# Substitutions in a minibinder against a y4mF family transcriptional regulator

The target was a y4mF family transcriptional regulator from Chitinibacteraceae, or possibly one domain of it.

Target sequence: MIRKLSPVDEAGKKALAELGNRLRTLRIMRSDTMAQMAQRLQCSLSTYTALEKGVATTQLGLLVNALSILGALDSLSAVAPVPVESLVNNDAMRKRVRKMNPTIPTDKEIDF

Starting minibinder: MSERVLELLERLIEAVYDGNKEEMRRLLRELKGIEGKEDFIEAAEEFLAIIKDDEDDFMLEIKEEVREALAAVR

Modelled complex:
């Protein structure tokens, strides 16, 4: 007997299900049917439905193309955000921060 | 697969999303009554793929009903 193992843990499953639900919401807001999405994506209805259910084995390209059709491709820019401090990871920059007075006076907004 | 059959399959998928057991049974009966064995086979196989990971007792009954209907047509 062959068992199919999920490629993601339970937290990952939940995140993918929530993503799929947001895709479903976007589609409905645009008055698109699942069949129309599948036709535009050149995939079967079951393949498209797997995307909306957040099935972990869904091809990444399908997600990208669906986001493009739904007008949400730019949302990928928010995925895996790199903290600003990490982008400026430089010993000179860290030494500069340490030279600053660690007890900076509190903003005057508290006074009053 | 005809546009009518696709619409029926989509309604069935929405019933699964909603957990609407009575609607699922009603739509499955309608699907089993469509004209054209090839359209039924295609739609039924798509539906089984869609619900493959649904493992509660009700969904297992639905899968068995679909498999029996496929066997009767093939």
């Amino acid at each position: 007997m062959i068992r199919k193992l999920s490629p993601v843990d339970e937290a990952g499953k939940k995140a993918l299900a929530e993503l799929g639900n947001r895709l479903r919401t976007l589609r409905i807001m645009r008055s698109d049917t699942m069949a129309q999405m599948a036709q535009r994506l050149q995939c079967s209805l079951s393949t498209y439905t797997a995307l909306e259910k957040g099935v972990a084995t869904t091809q990444l390209g399908l997600l990208v193309n669906a986001l493009s059709i739904l007008g949400a491709l730019d949302s990928l820019s928010a995925v895996a955000p790199v903290p600003v401090e990490s982008l400026v990871n430089n010993d000179a920059m860290r030494k500069r921060v340490r030279k600053m007075n660690p007890t900076i006076p509190t903003d005057k907004e508290i006074d009053f | 697969m005809s546009e009518r059959v696709l619409e029926l399959l989509e309604r069935l998928i929405e019933a699964v999303y909603d957990g609407n057991k009575e609607e699922m049974r009603r739509l499955l009966r309608e699907l089993k009554g469509i004209e054209g064995k090839e359209d039924f086979i295609e739609a039924a196989e798509e539906f089984l793929a869609i619900i493959k990971d649904d493992e509660d007792d009700f969904m297992l009954e639905i899968k068995e009903e679909v498999r029996e209907a496929l066997a009767a047509v093939r």

All structures and outcomes below were predicted rather than measured, and real binding may differ.

## E10→N/I50→M

The predicted effect of E10→N/I50→M was strongly negative. In the starting design, E10 on helix 1 lay against target T33 and M34 and hydrogen-bonded to the M34 backbone. I50 on helix 3 rested on target S46 and T49, its backbone bonding to K53. The candidate could not be placed reliably, leaving the cause unclear.

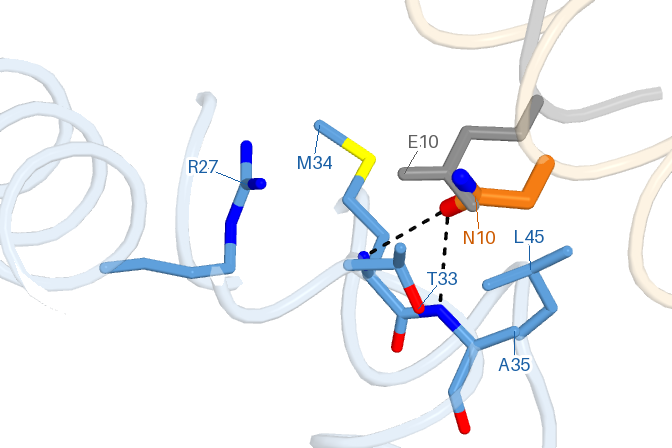
E10→N near target T33, M34 and A35, with the old side chain gray, the new one orange and target residues blue. Only one of the repeated predictions is pictured each time, with dashes for its possible hydrogen bonds; a bond that most other predictions lack is treated as absent in the text.

## E10→Q/A49→L

E10→Q/A49→L scored far below the starting design and gave no dependable pose. Glutamine kept the length of E10 without its charge, while leucine added bulk where the binder's A49 had only grazed target S46. Either substitution could have been responsible.

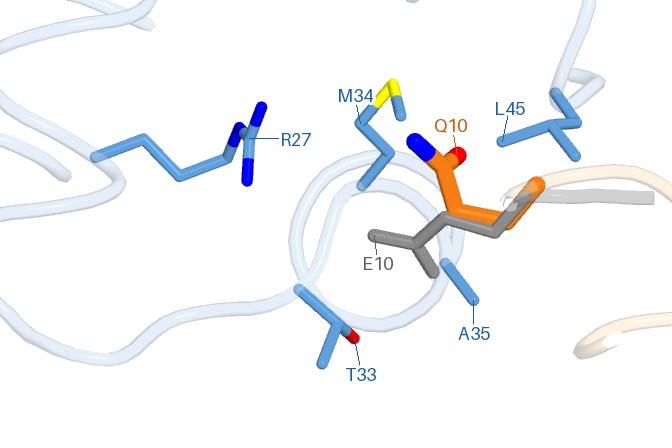
E10→Q, laid onto the earlier design's pose, near target T33, M34 and A35.

## E46→R/I50→F

With E46→R/I50→F, the modelled interface deteriorated sharply. The binder's E46, on helix 3, had hydrogen-bonded to both the backbone and side chain of target S46. Arginine cannot accept hydrogen bonds as a carboxylate does, and a rigid ring at 50 may have fitted poorly, but no reliable pose emerged to test either idea.

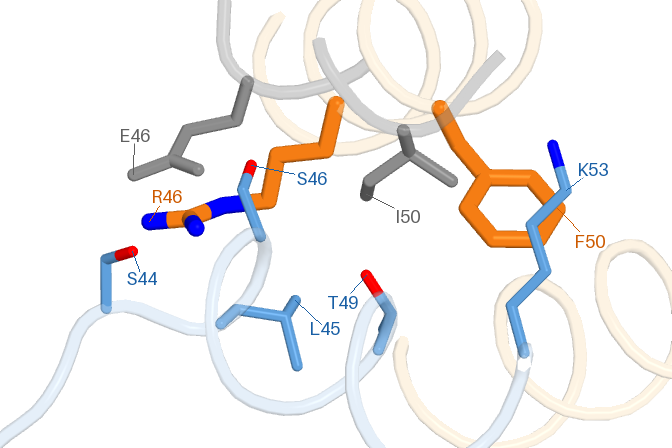
E46→R/I50→F near target L45, S46, T49 and K53.

## E14→Q/Y17→Q

By the model, E14→Q/Y17→Q was less likely to bind than the starting design. On helix 1, E14 had formed salt bridges with target R24 and R27, while Y17 lay on R24 and M34 and hydrogen-bonded to E52. Losing both a charge and a broad packing surface may explain why no convincing complex formed.

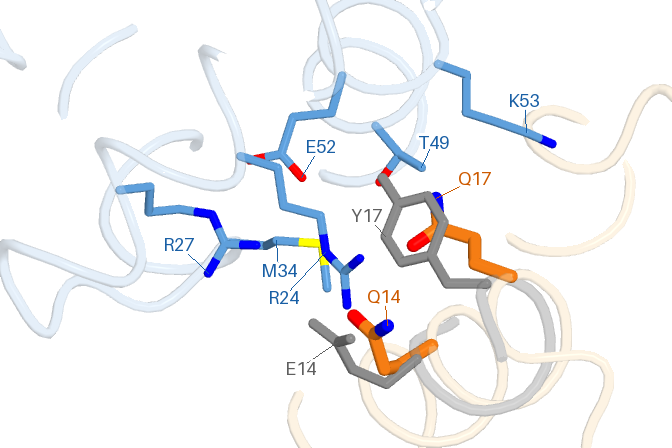
E14→Q/Y17→Q, laid onto the earlier design's pose, near target R24, R27, M34 and E52.

## L6→H/I13→P

L6→H/I13→P was predicted to be deleterious, and its placement was uncertain. The binder's L6 had only brushed target L45, whereas I13 had sat against both M34 and L45. Proline lacks the amide hydrogen needed within a helix, so it may have distorted helix 1.

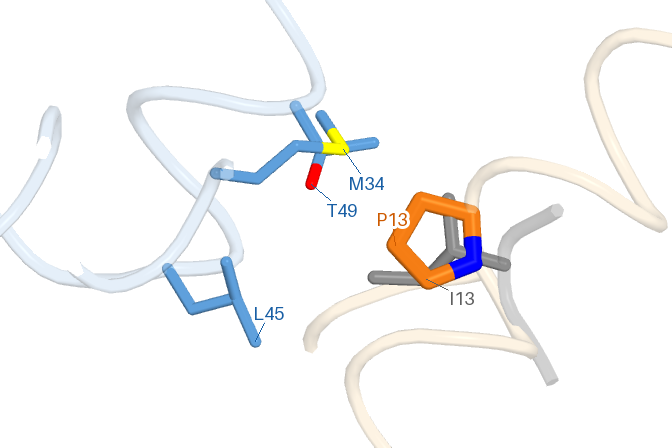
I13→P near target M34, L45 and T49.

## E10→D/E46→K

E10→D/E46→K had a large negative predicted effect. Aspartate shortened the side chain that had reached the target's M34 backbone, and lysine removed the carboxylate that had bonded to target S46. The binder again lacked a trustworthy pose after receiving a positive charge at 46.

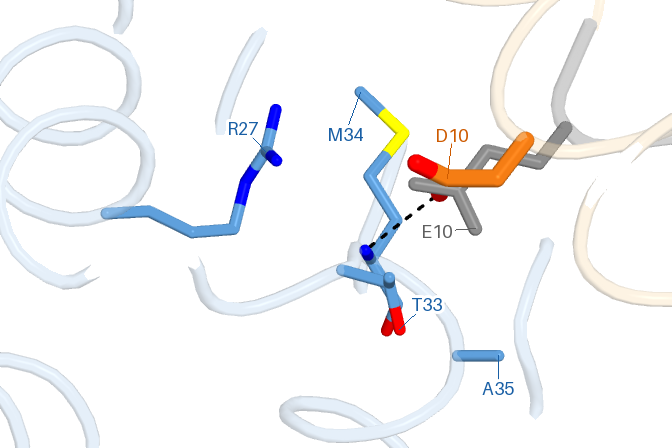
E10→D near target T33, M34 and A35.

## I13→A/I50→M

The modelled interface improved with I13→A/I50→M, which became the current lead. A13 kept contact with target M34 but gave up L45, as did the binder's L9. M50 now reached target L45 as well as S46, though the old contacts with T49 and K53 were gone. Elsewhere, the binder's D18 gained a salt bridge with target R24, and Y17 gained a hydrogen bond to N21 and packing against E52. A smaller residue at 13 and a flexible one at 50 may have let the helices settle differently.

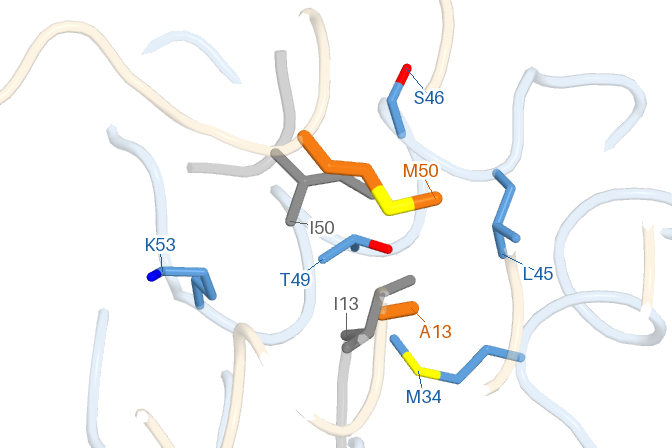
I13→A/I50→M near target M34, L45, S46 and T49.

## E10→N/D54→E

E10→N/D54→E scored far above the current lead and replaced it. N10 preserved the hydrogen bonds that E10 had been making to the backbone of target M34 and A35, and its packing moved from T33 and M34 to A35. In the loop after helix 3, D54 no longer had a steady partner, but the longer E54 formed a salt bridge with target K53. The binder's Y17 also came to rest on K53, and M50 on T49. Both N10 and M50 had been in the first candidate, so their value apparently depended on the residues around them.

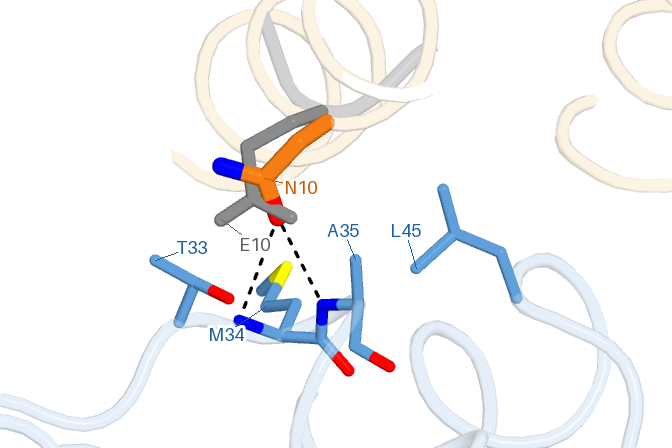
E10→N near target T33, M34 and A35.

## L9→F/E14→R

L9→F/E14→R was predicted to be highly deleterious, with no credible pose. The binder's L9 had made only marginal contact with target L45, but E14 had paired with R24 and R27. An arginine facing those arginines would probably be repelled, although the bulky F9 may also have contributed.

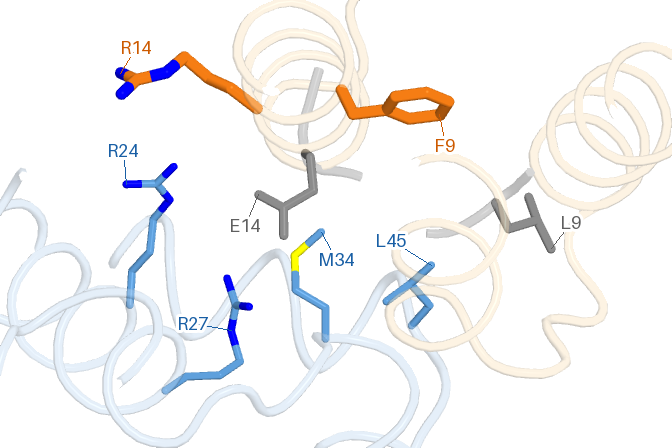
L9→F/E14→R near target R24, R27, M34 and L45.

## A49→R/M50→H

The model rated A49→R/M50→H much less likely to bind than the current lead. The binder's R49 merely skimmed target S46, as alanine had. H50 retained methionine's contacts with target L45, S46 and T49 and added a hydrogen bond to T49. However, the binder's E46 lost its bond to the S46 side chain, and E54 its salt bridge with K53. The new bond apparently did not make up for these losses.

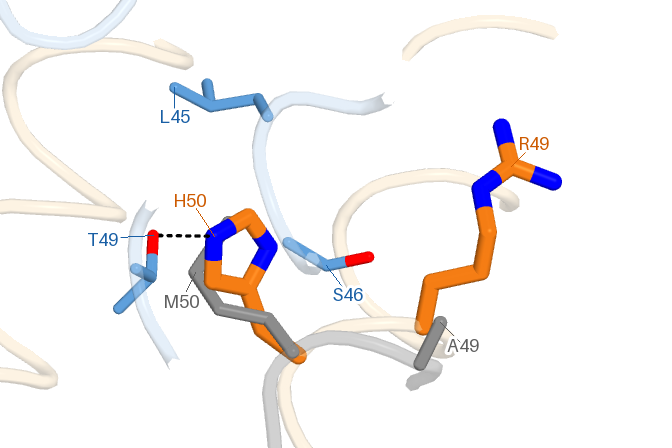
A49→R/M50→H near target L45, S46 and T49.

## L9→I/E46→R

L9→I/E46→R scored far below the current lead and could not be positioned reliably. The substitution at 9 was conservative, at a site scarcely touching target L45. Arginine at 46 seemed the likelier cause, since it replaced a carboxylate bonded to the backbone of target L45 and S46 and to the S46 side chain.

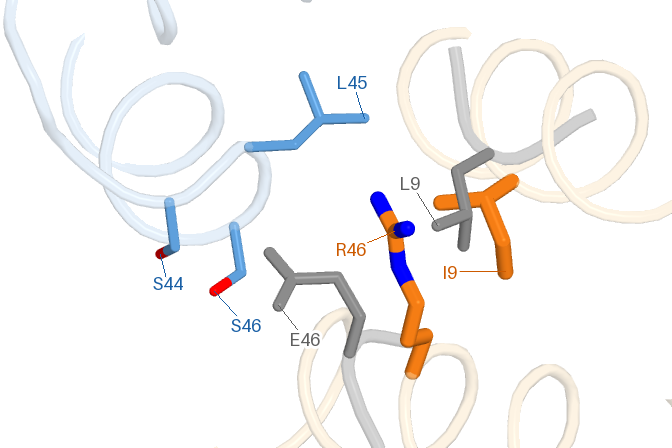
L9→I/E46→R near target S44, L45 and S46.

## E14→D/E55→I

The predicted effect of E14→D/E55→I was markedly negative. D14 kept the salt bridge with target R24 but no longer reached R27 or M34, suggesting that length mattered as well as charge. In the binder's loop, I55 lost the faint contact of E55 with target M1. A13 traded target L45 for M34, and Y17 came away from K53.

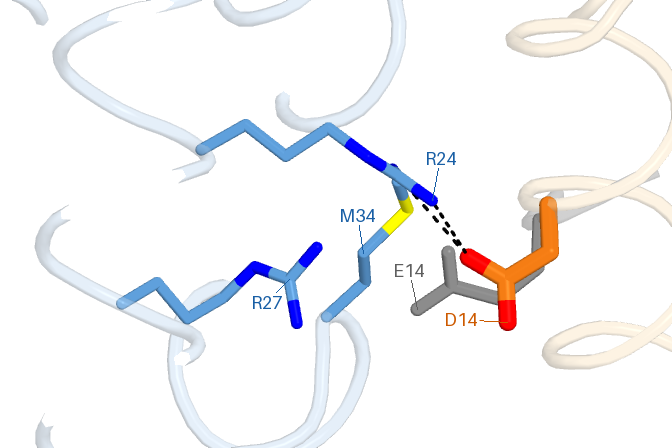
E14→D near target R24, R27 and M34.

## Y17→L/E35→R

Y17→L/E35→R was predicted to be strongly beneficial and became the current lead. Leucine gave up tyrosine's hydrogen bond to target N21, kept its contacts with R24, E52 and K53, and added M34. The binder's A13 also packed against M34, and the M50 backbone bonded to K53. A compact hydrophobic residue plausibly fitted better between the methionine and the aliphatic stems of the charged residues. The binder's loop position 35 had no stable target contact before or after, though an indirect effect remained possible.

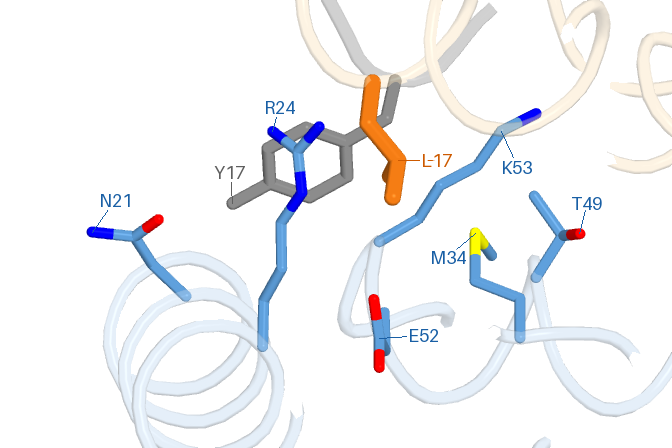
Y17→L near target N21, R24, M34, E52 and K53.

## L6→I/A49→R

L6→I/A49→R was predicted to be neutral and was not kept. I6 made lighter contact with target A35 than leucine had, and the binder's R49, like alanine, hardly met target S46. This tolerance of R49 suggested that histidine was the costly part of A49→R/M50→H.

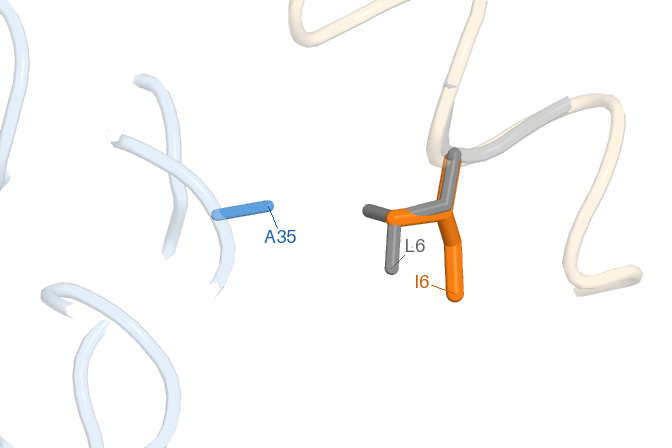
L6→I near target A35.

## L17→Y/D18→Q

The modelled interface deteriorated greatly with L17→Y/D18→Q. Tyrosine recovered its hydrogen bond to target N21 but lacked leucine's packing on M34 and K53, and the binder's M50 lost its backbone bond to K53. Neutral Q18 could not maintain the salt bridge from D18 to target R24. The result fitted a preference for leucine at 17, though the lost charge may have mattered as much.

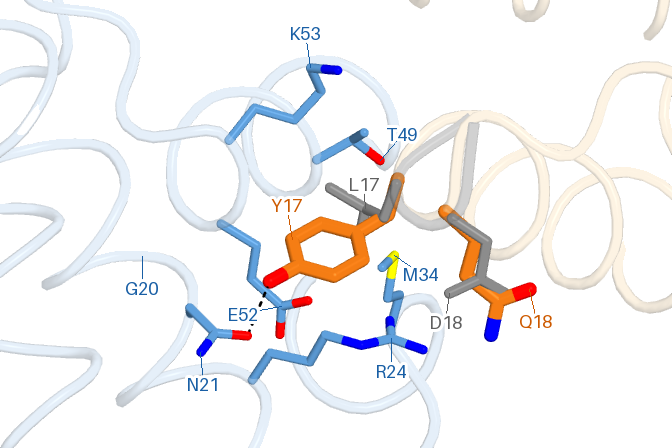
L17→Y/D18→Q near target N21, R24, M34, E52 and K53.

## E14→A/E54→N

E14→A/E54→N was far less likely to bind, by the model, and yielded no reliable complex. It removed the acids that had paired with target R24 and R27 on one side and K53 on the other, probably weakening both anchors at once.

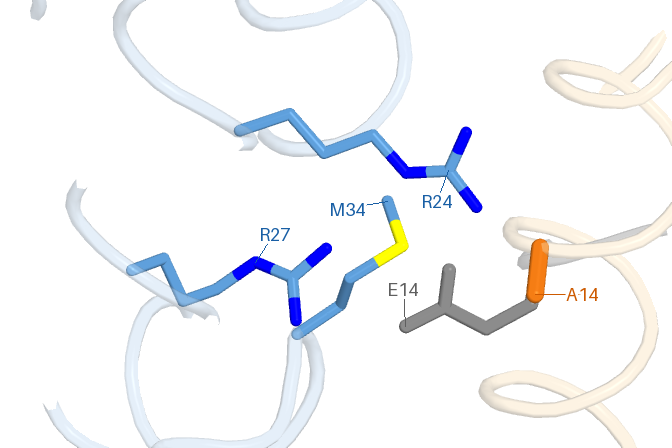
E14→A, laid onto the earlier design's pose, near target R24, R27 and M34.

## L9→H/A13→I

L9→H/A13→I scored well below the current lead, by a large margin, and its pose was unresolved. Histidine put a polar ring where the binder's L9 had grazed target L45, and isoleucine added bulk where A13 had met M34 and L45. The starting design had accommodated I13, so any crowding would have depended on the other substitutions.

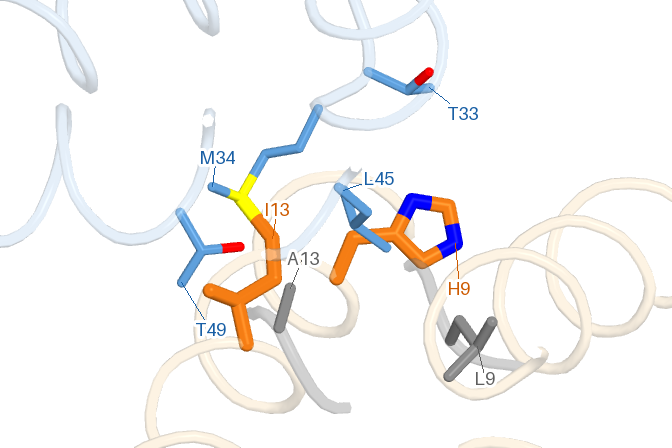
L9→H/A13→I near target M34, L45 and T49.

## E3→A/E30→Q

E3→A/E30→Q made little predicted difference and was not carried forward. Neither binder position, on helix 1 and helix 2 respectively, engaged the target steadily before or after. A13 lost its contact with target L45 at no apparent cost.

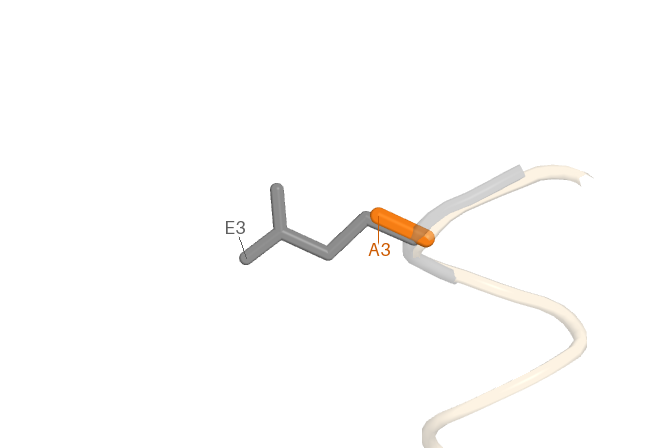
E3→A, with no target residue close enough to be drawn.

## The final lead and what the predictions favor

The best design carried E10→N/I13→A/Y17→L/E35→R/I50→M/D54→E. It scored far above the starting design, and its interface was predicted with confidence.

Final minibinder: MSERVLELLNRLAEAVLDGNKEEMRRLLRELKGIRGKEDFIEAAEEFLAMIKDEEDDFMLEIKEEVREALAAVR

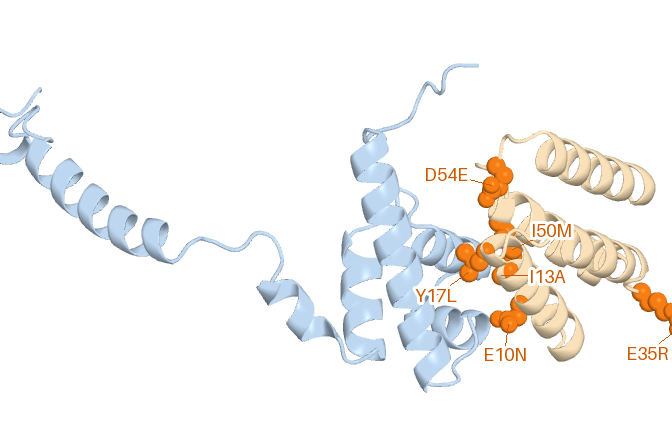
The final complex, with the target pale blue, the binder pale orange and side chains that differ from the start as orange spheres.

Since substitutions came in pairs, preferences at single positions were inferred. On helix 1, the predictions favored glutamate at 14, long enough to reach both target R24 and R27, supported by D18 against R24. They also favored a small A13 against target M34 and L45, a hydrophobic L17 among R24, M34, E52 and K53, and, alongside A13 and E54, an asparagine at 10 bonding to the M34 and A35 backbone.

On helix 3 and the following loop, they favored E46 as a hydrogen-bond acceptor for target L45 and S46, a flexible M50 across L45, S46 and T49, and E54 paired with K53. Binder positions 3, 6, 30 and 49 tolerated some change. The features to avoid, by the model, were a shortened, neutral or positive residue at 14, a positive charge at 46, a ring at 50 and proline within helix 1.